The target was a bacterial ArsR family transcriptional regulator.

Target sequence: MDAREWKRCELQAEVLKALAHPIRLAIVQHLASGEKCVCEIVEHVGTTQSNISKHLGILKKAGIIRDRKEGLSVYYRLVMPCAVSFFRCVQNILERQTSERSAVLQGASPEVRQTPSQRQWRISP

Starting minibinder: MSAQEELLLALAAQLEALILVALSRTEESLDRHIRTLEEIEKGMKDEEARENIRDFIRDLKKMKAQ

Here is the predicted structure of the unmutated complex.
């Protein structure tokens, strides 16, 4: 493998790793509705400010979010909204698999009548 | 192609675009990914798979406006 190919693999892996964490997916989903300050994000996610700042740094380094200063406050915004629609698609597939298993076990009607655009993605605790 | 296969194809196309737009966000790059996804969507029969791609395209277009 040459150095160019290795670098491409590293860059792609960093993007995927930045999204592969439940707290970071919660932050991305929260920012889908608009800019938030750090205190809003801390309150929403329910962990320490230092832990949130670490995760924001990872997302910012990967180019998924961007910050801006306004006075003494720092605001973050989602600059890759396609991540939200991508993970909604993932959630729809996961829910379809879960509903099919439940329907087989219970003999009930399938639960997968909702359209994908009306579902919000969910992040496991 | 089955509905499940089309859903997975839509997901794979979205994943490729997601990774590449994280690495390059020029208007030209975004337009290329949008055109590719529009062609894939037109070839699909499953409405859920088509809707997934359309939602993703809409989000790519928001990125162009930034």
């Amino acid at each position: 493998m040459d150095a160019r190919e290795w670098k491409r693999c590293e860059l792609q892996a960093e993007v995927l790793k930045a999204l592969a964490h439940p707290i970071r997916l919660a932050i991305v989903q929260h920012l889908a509705s608009g800019e938030k300050c750090v205190c809003e994000i801390v309150e929403h996610v329910g962990t320490t400010q230092s832990n949130i700042s670490k995760h924001l740094g990872i997302l910012k380094k990967a180019g998924i979010i961007r910050d801006r200063k306004e006075g003494l406050s720092v605001y973050y915004r989602l600059v890759m909204p396609c991540a939200v629609s991508f993970f909604r698609c993932v959630q729809n597939i996961l829910e379809r698999q879960t509903s099919e298993r439940s329907a087989v076990l219970q003999g009930a009607s399938p639960e997968v009548r909702q359209t994908p655009s009306q579902r919000q993605w969910r992040i496991s605790p | 192609m089955s509905a499940q296969e089309e859903l997975l194809l839509a997901l794979a196309a979205q994943l490729e675009a997601l990774i590449l737009v994280a690495l390059s966000r020029t208007e030209e790059s975004l337009d290329r990914h949008i055109r590719t996804l529009e062609e894939i969507e037109k070839g699909m029969k499953d409405e859920e798979a088509r809707e997934n791609i359309r939602d993703f395209i809409r989000d790519l277009k928001k990125m162009k406006a930034q």

All structures and binding outcomes here were computed rather than measured.

The first candidate made two changes in binder helix 1: L to N at position 18 and I to V at position 19. L18 had rested against target M80, C82, A83 and F86, and I19 against target Q12 and L16. Predicted affinity fell sharply, so the starting design remained the incumbent. No reliable binding mode emerged. Burying a polar amide in a greasy patch is a plausible cause, although the two changes were not separated.

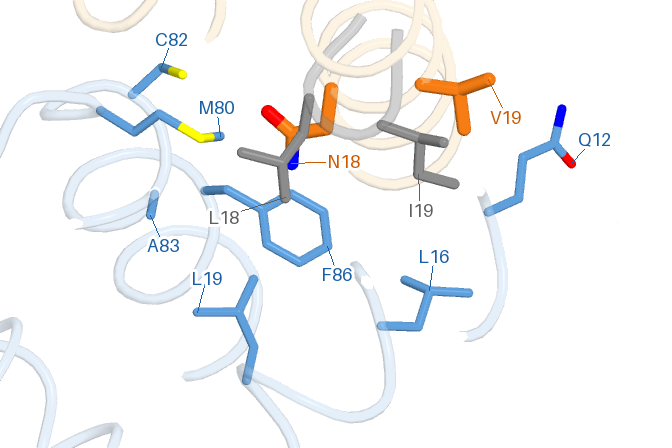
L to N at position 18 and I to V at position 19, overlaid on the earlier pose, with old side chains gray, new ones orange and target residues, including Q12, L16, M80 and F86, blue. These views use one predicted model apiece and draw its polar contacts as dashes; the description keeps to bonds found in a majority of the models.

In helix 3, E to Q at position 51 came with D to E at position 55. E51 had no consistent partner, while D55 formed a salt bridge with target R88. Predicted affinity hardly moved, and neither change was kept. Q51 also lacked a steady contact, and E55 preserved the bridge, suggesting that either acid could reach the arginine.

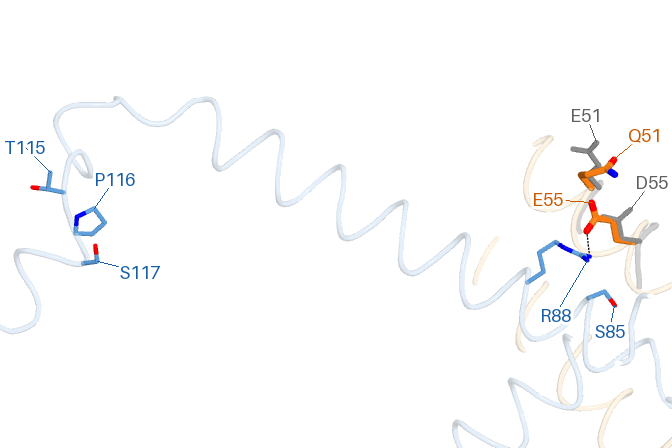
E to Q at position 51 and D to E at position 55, with target S85 and R88.

Next came I to T at position 19, where isoleucine touched target Q12 and L16. This was about as good a predicted binder as the incumbent, which stayed. T19 kept both contacts and added a hydrogen bond to Q12, perhaps offsetting its smaller nonpolar surface.

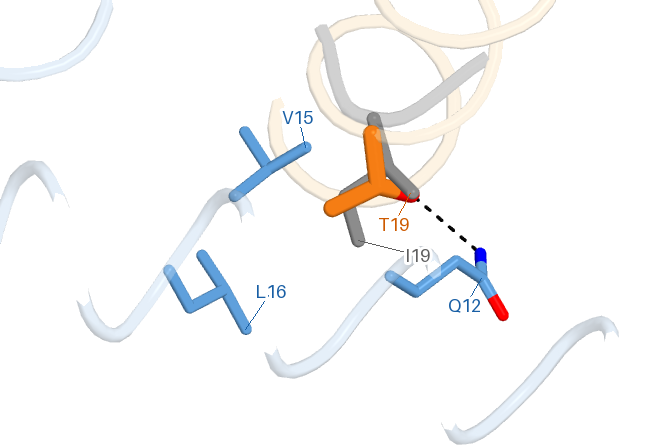
I to T at position 19, beside target Q12, V15 and L16.

L to V at position 18 altered the side chain lying among target M80, C82, A83 and F86. The result was a poorer predicted binder. V18 reached only M80 and F86, and binder R25 lost its contact with M80. Valine is hydrophobic too, but was probably too short to fill this space.

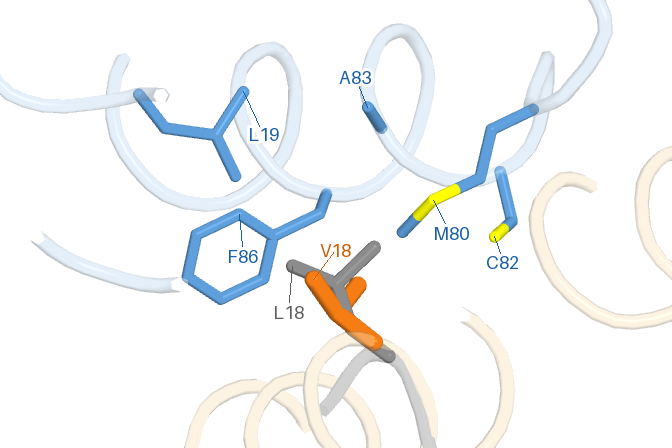
L to V at position 18, with target M80, C82, A83 and F86.

In the loop after helix 1, the change was R to N at position 25. The arginine hydrogen-bonded to the backbone of target G63 and leaned on M80, while sitting near the like charge of target R66. Predicted affinity fell. N25 made no lasting contact, so losing arginine's reach apparently outweighed any relief from repulsion.

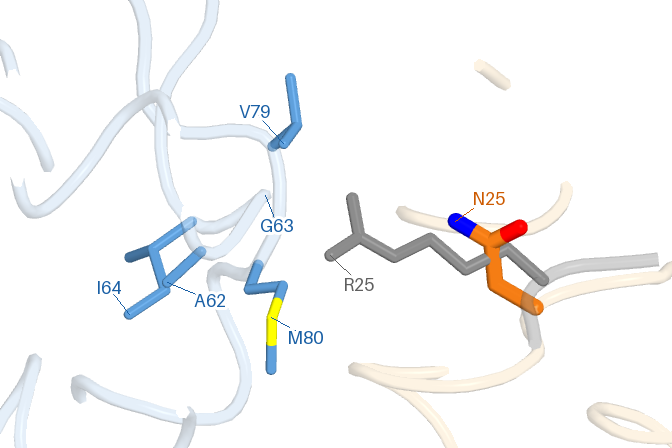
R to N at position 25, near target G63 and M80.

Another candidate carried L to Y at position 15, a helix 1 site touching target F86. It was a poorer predicted binder than the incumbent. Y15 still met F86 and gained a hydrogen bond to target Q12, but binder R25 came away from target M80. The larger ring may have shifted the fit at a cost the new bond could not repay.

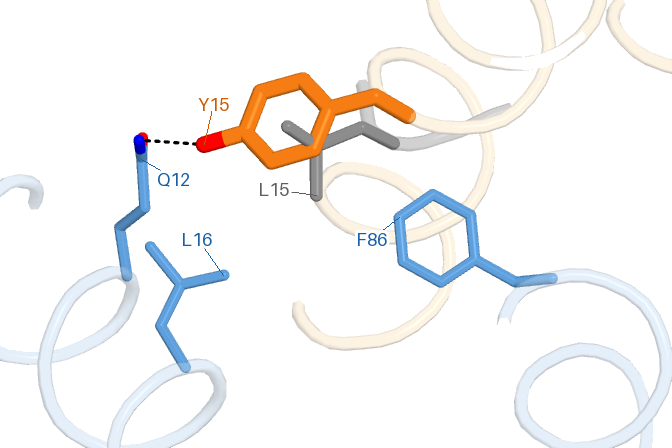
L to Y at position 15, with target Q12, L16 and F86.

N to S at position 52 replaced a helix 3 residue lying against target C89. Predicted affinity rose, and this candidate became the incumbent. S52 only grazed C89, so added contact does not explain the gain. Possibly the smaller side chain eased crowding.

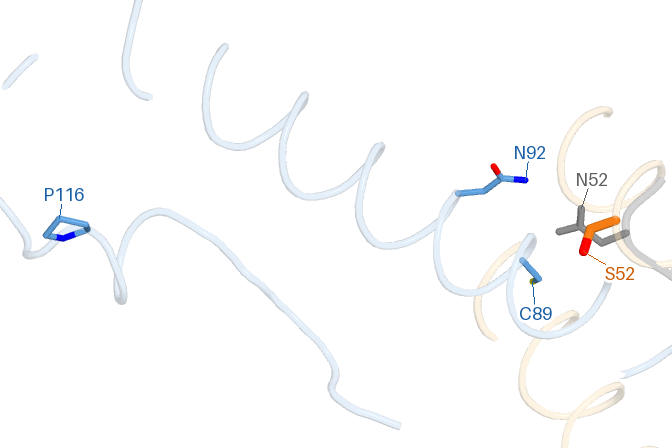
N to S at position 52, near target C89 and N92.

On that background came L to Y at position 18, again replacing the leucine that met target M80, C82, A83 and F86. Predicted affinity fell steeply, and the binder could not be placed with confidence. Tyrosine was probably too bulky. Together with the asparagine and valine candidates, this suggested a site selective for both size and nonpolar character.

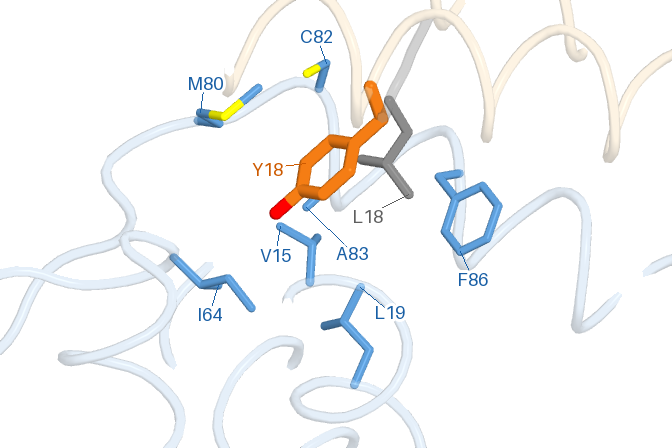
L to Y at position 18, among target L19, M80, C82, A83 and F86.

Near the end of helix 1, L to W at position 23 changed a residue contacting target L11 and V15. This made a much poorer predicted binder. W23 retained only target L11, and binder M63 lost a contact with target C82. The broad indole may have fitted badly enough to disturb helix 3 as well.

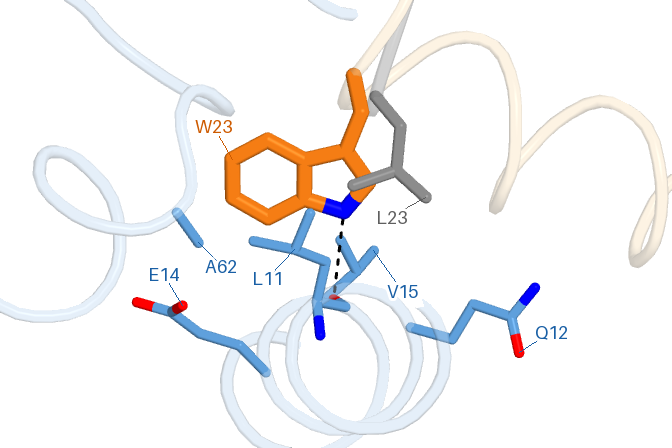
L to W at position 23, beside target L11 and V15.

The next candidate combined L to R at position 8 with D to E at position 55. In the incumbent, L8 in helix 1 lay against target I93, and D55 only brushed target S85 and R88. There was a large fall in predicted affinity. Binder R8 scarcely reached target I93 and Q97, E55 contacted S85 and formed a salt bridge with R88, and binder R25 lost target M80. Since E55 had been tolerated in an earlier pair, the missing leucine is the likelier cause, though it was not tested alone.

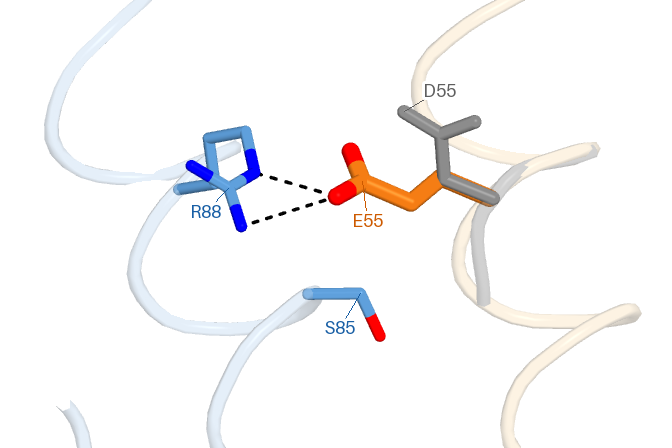
D to E at position 55, with target S85 and R88.

L to V at position 23 revisited the leucine touching target L11 and V15. Predicted affinity fell. V23 contacted target R8 instead, and binder R25 again parted from target M80. With tryptophan also disfavored, leucine's intermediate size seemed to suit this surface.

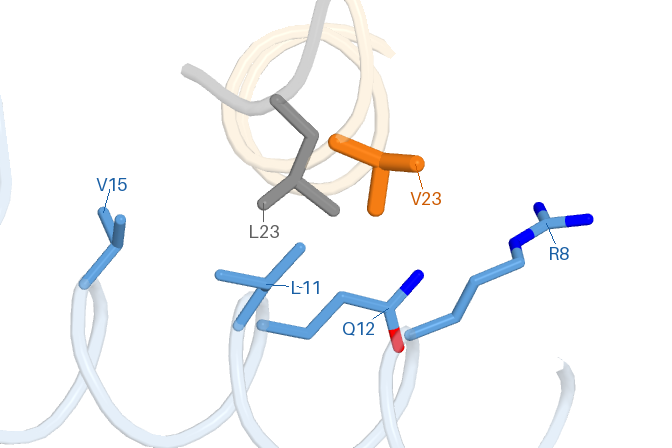
L to V at position 23, with target R8, L11 and V15.

L to Q at position 7 was paired with E to R at position 38. L7 in helix 1 rested on target I93 and R96, whereas E38 in helix 2 had no regular target partner. The pair gave a poorer predicted binder. Q7 merely skimmed those two residues, and R38 made no steady contact. Weaker nonpolar packing could explain this, but an effect of the charge reversal cannot be excluded.

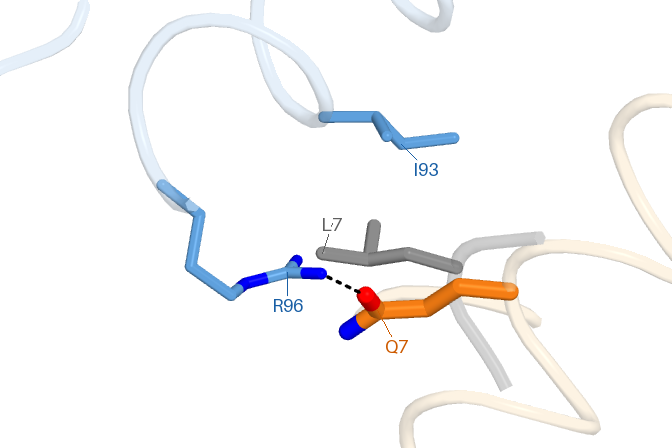
L to Q at position 7, beside target I93 and R96.

Then came I to R at position 19, the site facing target Q12 and L16. This candidate was a far poorer predicted binder, with no dependable model of the complex. A position that accepted compact isoleucine or threonine presumably had little room for a long, charged side chain.

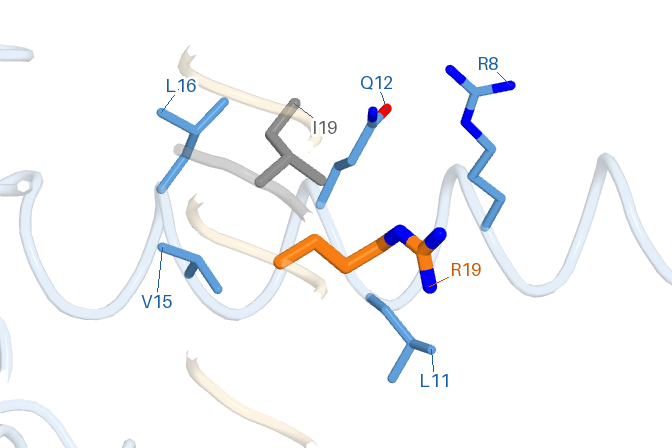
I to R at position 19, with target R8, Q12, V15 and L16.

In helix 3, E to L at position 48 replaced a glutamate that formed a salt bridge with target R96. The candidate was a better predicted binder and took over as the incumbent, with S52 retained. L48 lay against target N92 and R96. In helix 1, A3 gained a backbone hydrogen bond to R96, Q4 gained contact with R96, and L7 reached N92, although binder L23 lost target V15. Packing along arginine's carbon chain, with these added contacts, may have been worth more than a salt bridge competing with water.

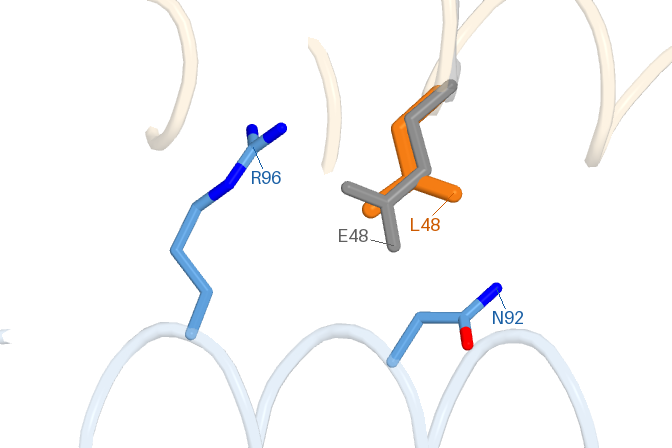
E to L at position 48, with target N92 and R96.

Q to R at position 14 changed a helix 1 residue that sat against target F86 and C89. Predicted affinity fell a long way, and no trustworthy pose remained to inspect. Arginine's extra length and charge were probably hard to accommodate beside these nonpolar residues.

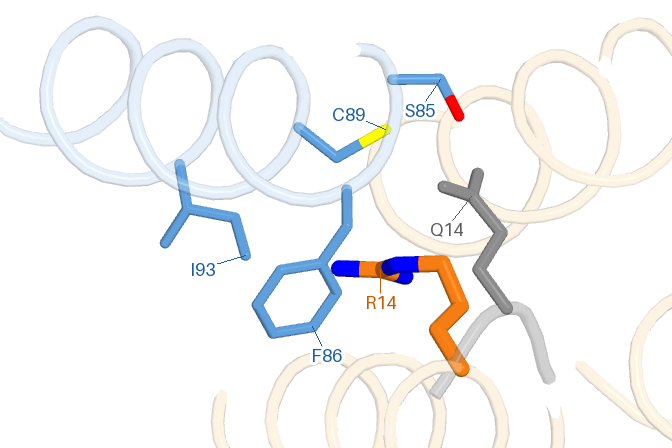
Q to R at position 14, near target F86 and C89.

Two changes came together next: I to T at position 19 and I to T at position 40. I19 touched target Q12 and L16, while I40 in helix 2 had no stable target contact. Predicted affinity rose, and both changes passed into the new incumbent. T19 kept its neighbors and hydrogen-bonded to Q12, T40 stayed off the interface, and binder A22 lost target M80. The contacts do not settle the cause: T19 alone had been neutral on an earlier background, and T40 was never isolated.

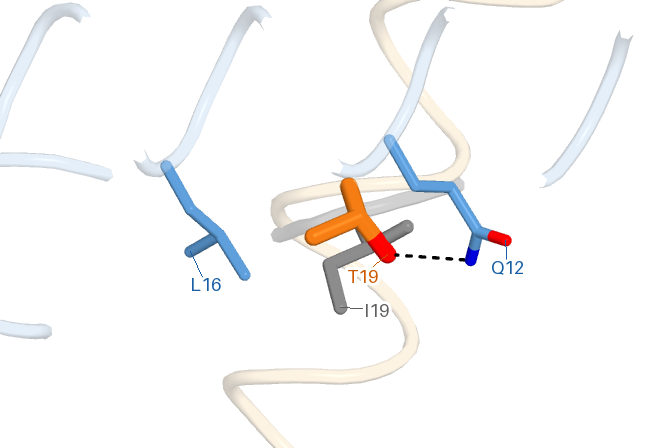
I to T at position 19, with target Q12 and L16.

L to I at position 11 of the binder altered a helix 1 residue surrounded by target F86, C89, V90 and I93. It produced a much poorer predicted binder. I11 kept all four partners, while binder Q4 lost its hydrogen bond to the backbone of target I93. That hardly accounts for so large a fall, though isoleucine's branch close to the backbone may have nudged the helix out of place.

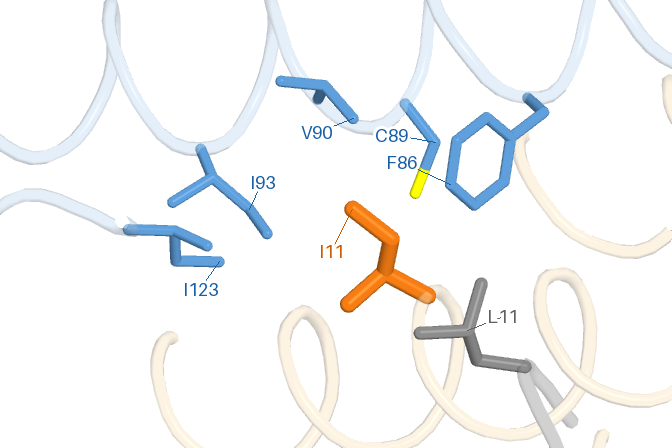
L to I at position 11, among target F86, C89, V90 and I93.

The best design overall carried I to T at positions 19 and 40, E to L at position 48 and N to S at position 52. It was a far better predicted binder than the start, with a confidently modelled interface.

Final sequence: MSAQEELLLALAAQLEALTLVALSRTEESLDRHIRTLEETEKGMKDELARESIRDFIRDLKKMKAQ

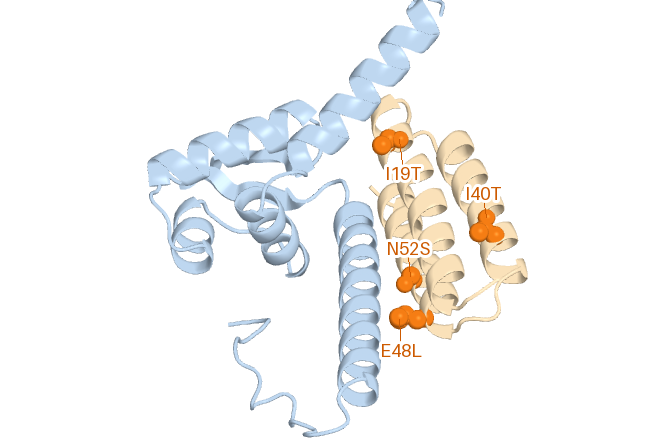
The whole final complex, with the target pale blue, the binder pale orange and side chains that differ from the start as orange spheres.

For this target, the predictions favored a closely fitted nonpolar face on binder helix 1, laid along the target stretch from M80 to I93. Leucine was preferred at binder positions 11, 15 and 18, and at 23 beside target L11. Paired changes suggested the same at 7 and 8. Position 19 suited compact isoleucine or threonine, position 14 favored glutamine over arginine, and position 25 favored an arginine reaching the backbone of target G63.

On helix 3, the predictions favored leucine at 48 against target N92 and R96, and a small serine at 52 beside target C89. Either acid appeared acceptable at 55, opposite target R88. Binder F56, D59, L60, K62 and M63 covered the region around target P81 and C82 but were never varied. The changes to avoid, as predicted, were large aromatics at 15, 18 or 23, arginine at 14, 19 and probably 8, and even conservative-looking swaps to isoleucine at 11 or valine at 18 or 23.